The target was 291_t:CDS:1, a protein from the fungal family Gigasporaceae, and the sequence used may be a single domain of it.

Target sequence: MSSKNNDGFAIIQENPCPSQNSLQKEIDALFAVVYDLLKTLPIDLKLSVEEILAPREQNTEKQPRPQNRFILYRKAYIAHAKEEDPDRTRSMSIDEISKEAAQNWETLPRQAKQFFTILAEIADKRHKQLYPDYIYRPQKKETNEEFGEYIDYSECS

The site lay across helical stretches around target residues 69–74 and 94–106, together with nearby loops and residues 134–139. The binder was a helical miniprotein of 86 residues.

Starting binder: NEMSIESSALYLFSILIDIEELGEGNYEEAAEKIIKKLRKKFSLKELKRILEILEELQEEFDGEFLSIFIDYFKEYIKEEEEEESQ

Computed backbone of the complex, before any changes:
Amino acid sequence: MSSKNNDGFAIIQENPCPSQNSLQKEIDALFAVVYDLLKTLPIDLKLSVEEILAPREQNTEKQPRPQNRFILYRKAYIAHAKEEDPDRTRSMSIDEISKEAAQNWETLPRQAKQFFTILAEIADKRHKQLYPDYIYRPQKKETNEEFGEYIDYSECS
Amino acid sequence: NEMSIESSALYLFSILIDIEELGEGNYEEAAEKIIKKLRKKFSLKELKRILEILEELQEEFDGEFLSIFIDYFKEYIKEEEEEESQ
């Protein structure tokens, strides 16, 4: 008789057992690196490390995905732009801001890119703590293969 | 005021992620519309470079729409390569 310990709630362990938390030890070590990098970071941040790492709010029902290093940077870039020039930033679309963030990411010093890369590692590990059964693997299936438009492009030549 | 190919790929990546995060619509139709815009703006050589960068980003971070888009983009590039070799 299989037991249904599947619960509709995520149990957030507020006091994880230290002997069971190899992920937490890795996260703590990564935070130490992040705070060391922050001391000499050659860019100005208007968000704290935890504000940058905060999960995006989503429109319900999907487990949030871990945030990648550029998406974390864009969040910090937007906050900086809003504080430095709120009138200009208010007039920009997200599309325009994203173009600026991409251009500025390209020229970021290596230390700043490393900072966001390590933040992304933290975000990934925290996500694994919260969602240990999460496996993002889009199925590249031909779900409509029976009725899909079956086009063999390799034979059109 | 021109974007490099690397900046263009990062910008495209952010759009693909935003579309998935907003969550509505037909992903295949969106991919086709985006590819139509890209082919008007970039040469085949530039499109191949953008694809390489997207695939590198996909190794670090995948998404459902990102995966669908990359599959459609690969098919488009393959077809264009075959037509140019005719």

All structures and outcomes here came from a predictive model, not from measurement, and real binding may differ. Each candidate was made from the working design, the best so far, and compared with it. At the outset this was the starting binder, which the model could not place on the target with confidence.

The first candidate combined S4V, in the binder's opening loop, with E60Q, in helix 3, and was inferior by the score. The mutations removed a hydroxyl and a negative charge, respectively. Neither parent nor candidate had a reliable pose, so contacts could not explain the difference.

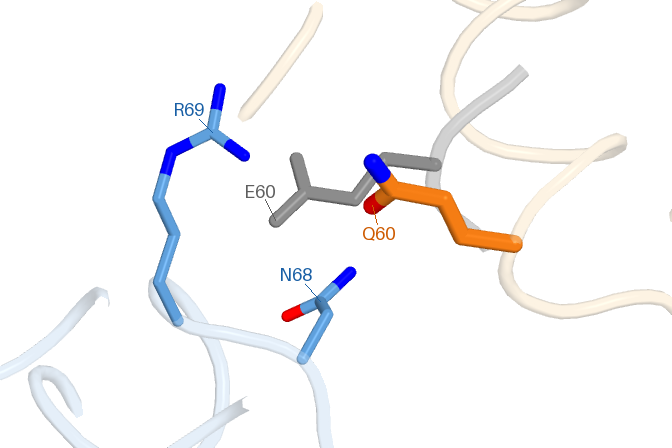
E60Q near target N68 and R69, with the old side chain in gray, the new one in orange and target residues in blue. Throughout, dashed lines are the polar contacts of just the one model drawn; the discussion ignores those that don't recur across predictions.

E60M, tried alone, left the binder less likely to bind, by the model. Methionine replaced the carboxylate with a flexible, nonpolar group, and the pose remained uncertain. Both setbacks had removed this acid, a tentative hint that its charge was useful.

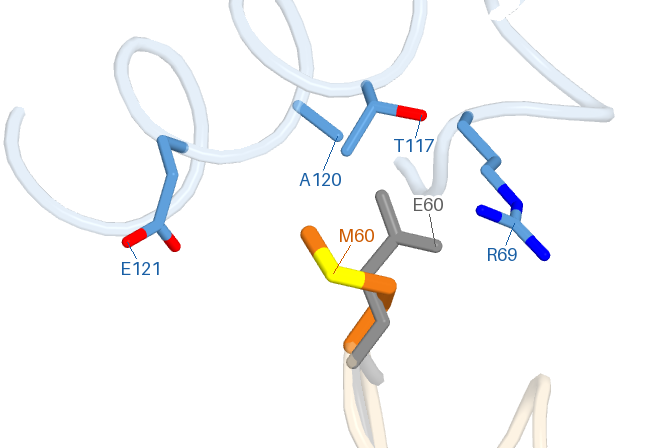
E60M with target R69, T117, A120 and E121, the old binder overlaid on the new pose.

Pairing S14Q in helix 1 with F61L in helix 3 gave an inferior score. One mutation lengthened a polar side chain and the other exchanged a ring for an aliphatic branch, but no dependable interface emerged in which to judge either.

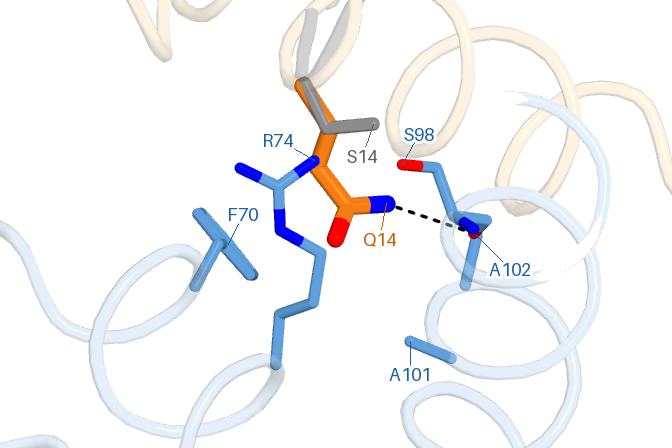
S14Q with target F70, R74, S98, A101 and A102, the old binder overlaid on the new pose.

I15V, in helix 1, left the score essentially level. Valine is one carbon shorter than isoleucine and similarly branched, and this modest change did not settle the pose. The starting binder was retained.

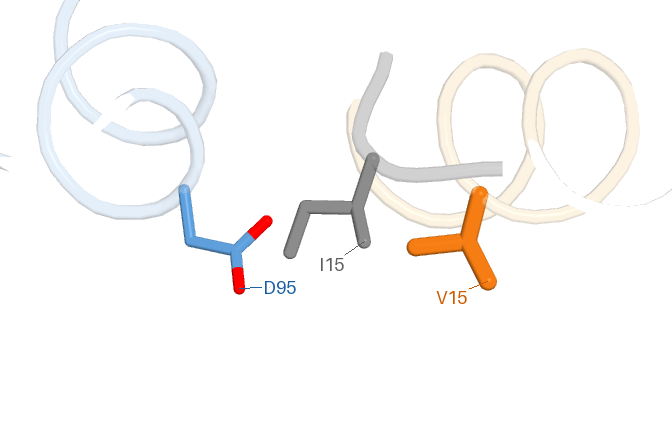
I15V beside target D95.

With E2T in the opening loop and S7K in helix 1, the model found binding less likely. Both made the binder's amino end more positive, but with the placement still unresolved, the loss could not be traced to any contact.

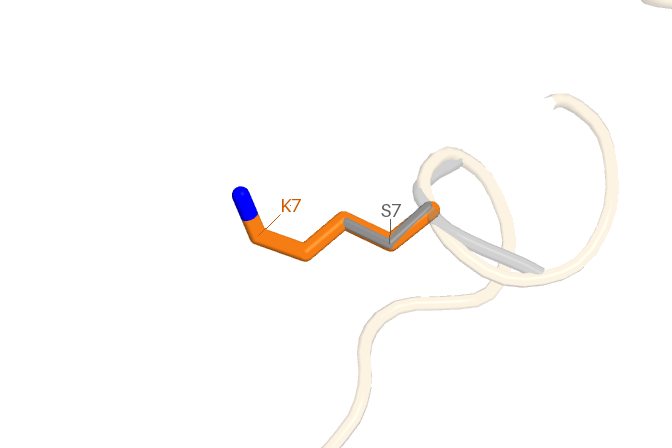
S7K, with the old binder overlaid on the new pose and no target residue near enough to draw.

The next candidate carried G63S, in the loop after helix 3, and S67F, in helix 4. It was superior by the score and became the working design. The model now placed the binder with confidence, although S63 only grazed target R65 and F67 had no consistent partner. These contacts hardly explained the gain. Replacing a flexible glycine or adding a bulky ring may have steadied the binder itself, but neither was tested alone.

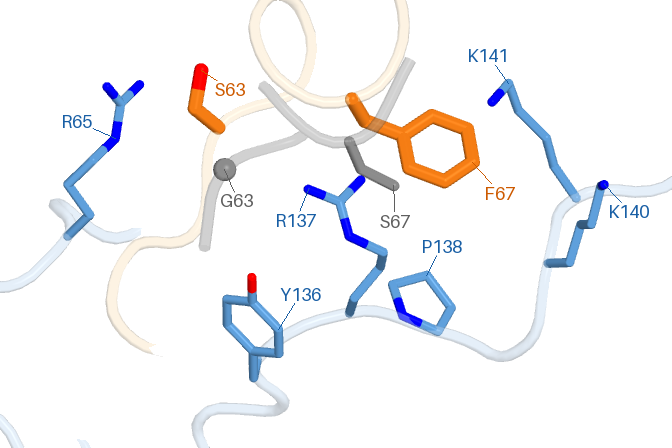
G63S and S67F near target R65, Y136, R137, P138, K140 and K141.

S4H in the opening loop, with Y11D and I15N in helix 1, made binding far less likely, by the model. In the working design, binder S4 hydrogen-bonded to target E106, Y11 lay against target D95, S98 and K99, and I15 brushed target D95. The candidate had no reliable pose. Aspartate at position 11 removed a broad packing surface and could have put a negative charge near that target aspartate, a plausible cause, though the other mutations may have contributed.

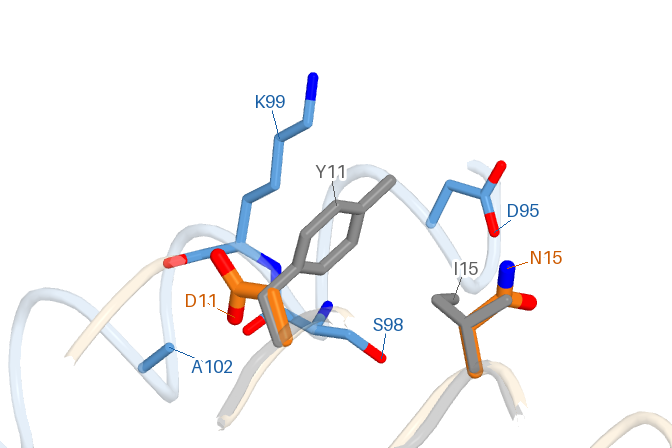
Y11D and I15N with target D95, S98, K99 and A102, the variant overlaid on the earlier pose.

F61T, a single mutation in helix 3, proved superior by the score and was carried forward. The phenylalanine had rested against target R65 and N68, whereas threonine formed a hydrogen bond to N68. The binder also shifted, bringing its I17 against target I71. A small hydroxyl-bearing residue apparently suited this polar loop better than a large ring, through the new bond, the room it left for repositioning, or both.

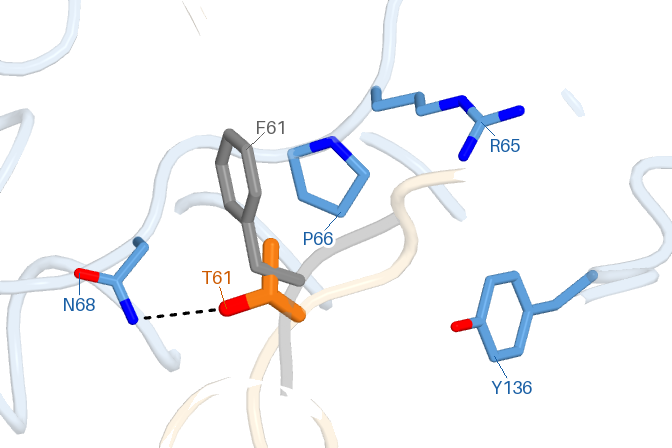
F61T among target R65, P66, N68 and Y136.

A candidate with E29H in helix 2, L57P in helix 3 and E64D in helix 4 was markedly inferior by the score. The original residues had made only glancing contact with target Y153, N68 and R65, respectively, yet the model could no longer place the binder. Proline lacks the backbone NH that a helix needs for hydrogen bonding, so damage to helix 3 was a reasonable, though unproven, explanation.

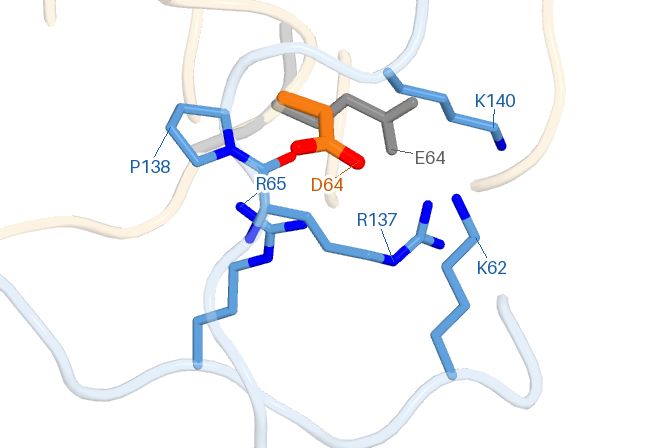
E64D with target K62, R65, R137, P138 and K140, the variant overlaid on the earlier pose.

The predicted likelihood of binding fell steeply with E2K in the opening loop and D18N in helix 1. Binder E2 had only skimmed target Q103, but D18 had formed a salt bridge with target R74. Asparagine keeps roughly the shape of aspartate without its charge, so the broken ion pair was the more obvious reason for the loss of a reliable pose. The charge reversal at position 2 could not be ruled out.

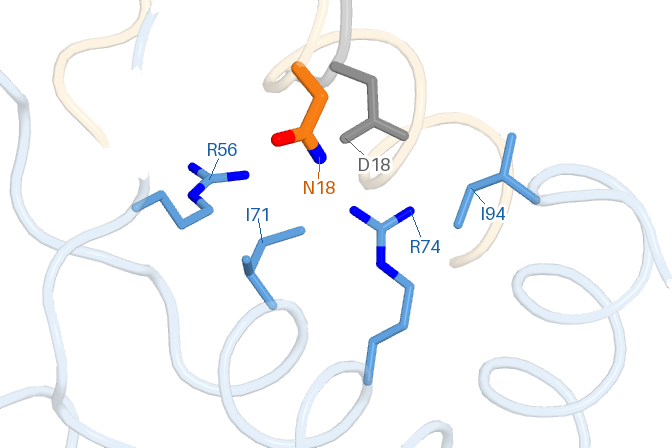
D18N with target R56, I71, R74 and I94, the variant overlaid on the earlier pose.

L10F and S14N, one turn apart on helix 1, together gave a greatly inferior score. Binder L10 had nestled against target F70 and W105, while S14 touched F70 and hydrogen-bonded to target R74. No dependable pose survived. A rigid ring may have fitted poorly where leucine met the two aromatics, or asparagine may have failed to reproduce the serine's contacts.

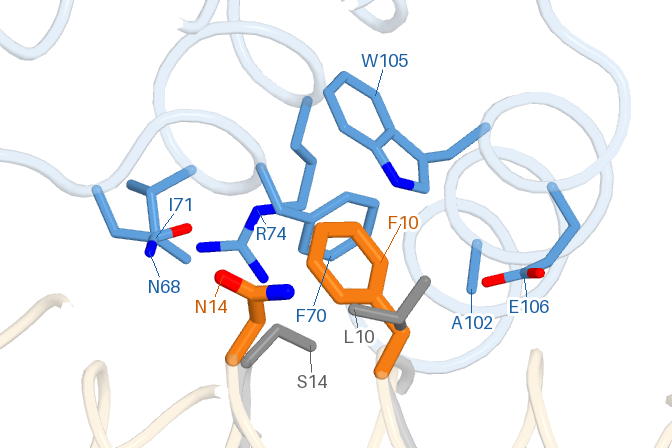
L10F and S14N with target N68, F70, I71, R74, A102, W105 and E106, the variant overlaid on the earlier pose.

Another helix 1 pair, I19A and E21D, made the binder more likely to bind, by the model, and both entered the working design. Position 19 had no lasting target contact before or after. Binder E21 had packed against target R56 and formed a salt bridge with it, whereas the shorter D21 bridged both R56 and R65. As the pose adjusted, binder I17 moved from target I71 to R65, binder D62 gained a hydrogen bond to target Y134, and the bond from binder T61 to target N68 was lost. Binder K41 also ceased to sit near the like-charged target K99. The extra ion pair and reduced repulsion could account for the gain, although neither mutation was isolated.

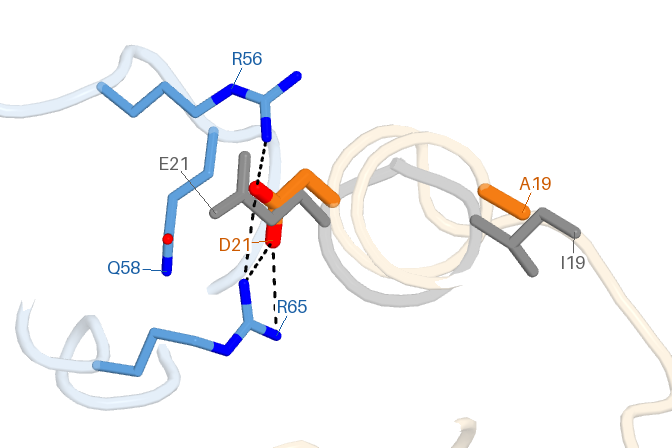
I19A and E21D, with target R56, Q58 and R65.

The score was inferior for F13L in helix 1 combined with D71N in helix 4. Binder F13 had covered target N68 and I71, while the smaller leucine scarcely reached N68. Binder position 71 had no regular target partner in either form. Binder T61 regained its bond to target N68, but binder E60 lost its own, and binder M3 came away from target Q103. Thinner packing may have been the cost, or the charge removed by D71N may have mattered indirectly.

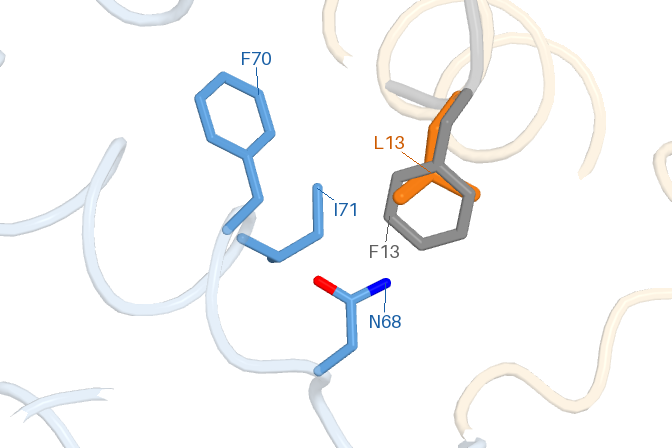
F13L beside target N68, F70 and I71.

F13L was then combined with S14Y, its neighbor in helix 1, and D62H, in the loop after helix 3. This candidate was superior by the score and replaced the working design. Binder L13 again made little contact. However, where S14 had by now packed only against target F70, Y14 reached F70, R74, S98 and A102 and hydrogen-bonded to the F70 backbone. Tyrosine offered a broad ring with a polar tip, a combination that the glutamine and asparagine tried there had lacked.

Binder H62 kept the aspartate's backbone hydrogen bond to target R65, its bond to Y134 and its packing against Y134 and Y136, and added contact with target P66. In the shifted pose, binder L10 took over from S7 against target A102, I17 returned from target R65 to I71, and L57 met target F70, while binder E60 lost its bond to target N68. The wider packing probably drove the gain, but no one mutation could claim it. F13L, present in both a loss and a gain, was at least tolerable in this company.

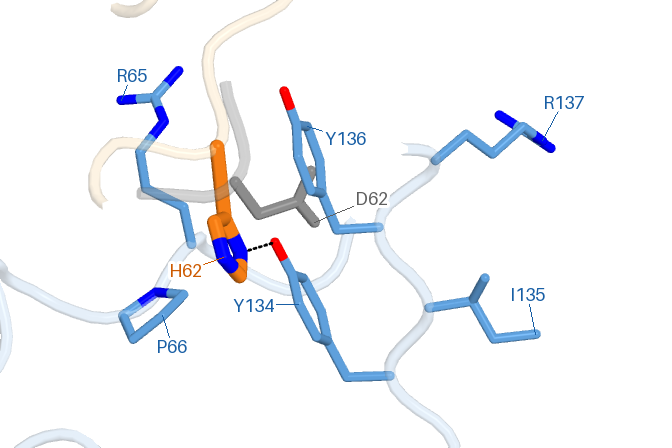
D62H with target R65, P66, Y134, I135, Y136 and R137.

After I17E and E20D, both in helix 1, the model rated binding much less likely. Binder E17 gave up the isoleucine's packing on target I71 for contact with target R65, including a backbone hydrogen bond, and a bond to target N68. Position 20 kept its salt bridge to R65. The binder moved, so that its E6 engaged target W105 and its S7 touched A102, but L10 and Y14 both left target A102, and Y14 lost its bond to the F70 backbone. The new polar contacts apparently could not make up for disturbed packing at the center of the site.

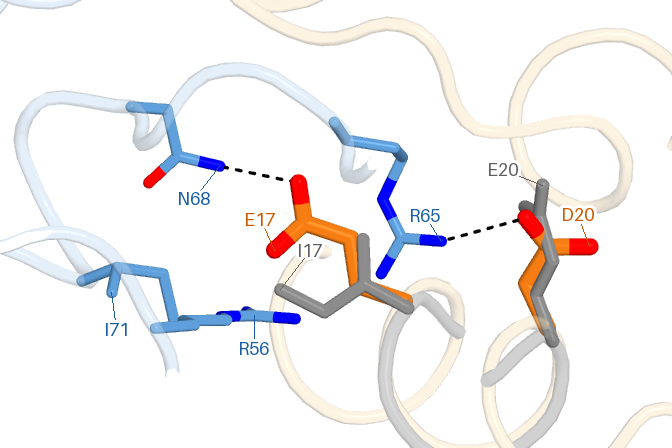
I17E and E20D with target R56, R65, N68 and I71, the old binder overlaid on the new pose.

S7W in helix 1, S63W in the loop after helix 3 and F67L in helix 4 produced a candidate that was far inferior by the score. Binder S7 had touched target Q103 and hydrogen-bonded to E106, S63 had grazed target R65 and Y136, and F67 had come to rest on target Q139. The pose became unreliable. Two tryptophans in place of small serines may have crowded the interface, though losing the ring at position 67 could also have mattered.

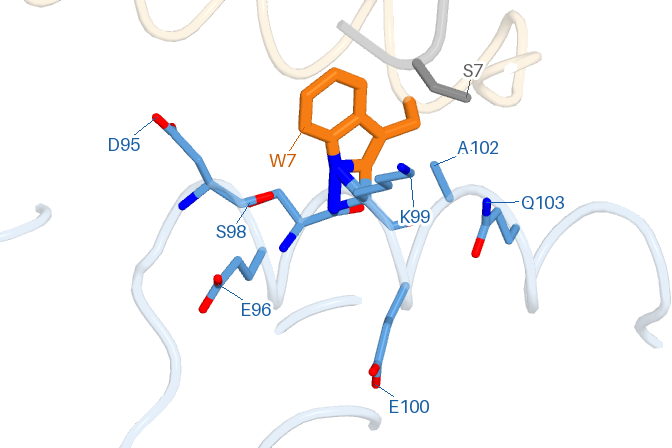
S7W with target D95, E96, S98, K99, E100, A102 and Q103.

S7A in helix 1 with K74E in helix 4 left the binder about as likely to bind as before, by the model, and was not adopted. Alanine kept the contact with target Q103 but could not hydrogen-bond to target E106. Binder position 74, previously without a steady partner, now lightly touched target K140. The serine's bond therefore seemed dispensable, unless the new glutamate offset its loss.

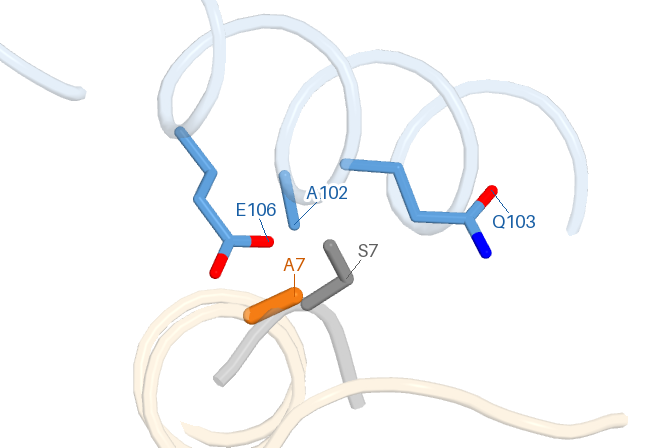
S7A beside target A102, Q103 and E106.

The best design overall was the candidate that introduced F13L, S14Y and D62H, on top of G63S, S67F, F61T, I19A and E21D. It was far superior to the starting binder by the score, and its interface was predicted with confidence.

Final binder: NEMSIESSALYLLYILIDAEDLGEGNYEEAAEKIIKKLRKKFSLKELKRILEILEELQEETHSEFLFIFIDYFKEYIKEEEEEESQ

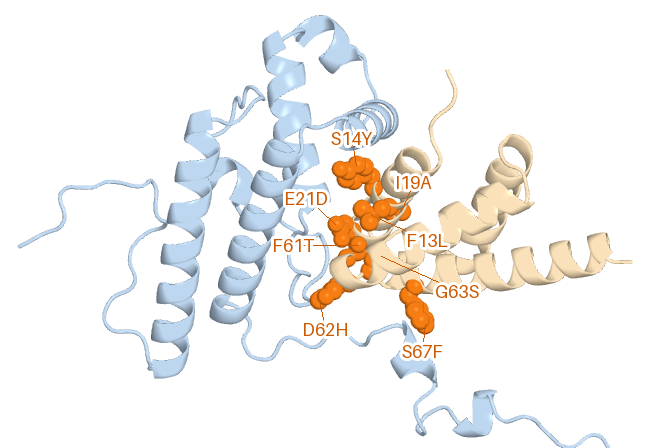
The final complex, with the target in pale blue, the binder in pale orange and side chains that differ from the start as orange spheres.

For this target, the predictions favored a helix that laid nonpolar and aromatic side chains across the center of the site. Binder L10 met target F70, A102 and W105, Y11 lay on target S98 and K99, I17 covered target I71, and Y14 joined broad packing to a hydrogen bond with the target F70 backbone. Binder L57 supported this patch from helix 3. The target's arginines were matched by binder acids: D18 for R74, E20 for R65, D21 for R56 and R65, and E60 for R69. Along the target's loops, the model favored a small polar residue at binder position 61, where threonine bonded to target N68 in the final complex, and accommodated histidine at 62 against target P66, Y134 and Y136. Binder F67 rested on target Q139, and small residues at binder positions 4 and 7 suited the edge near target Q103 and E106.

The predictions argued against putting charges in place of the packing residues at binder positions 11 and 17, neutralizing the acids at 18 or 60, enlarging L10, placing tryptophan at 7 or 63, and inserting proline into helix 3. Most of these warnings came from mutations made in combination, so the overall pattern was better supported than any single rule: close central packing, bordered by acids facing the target's arginines.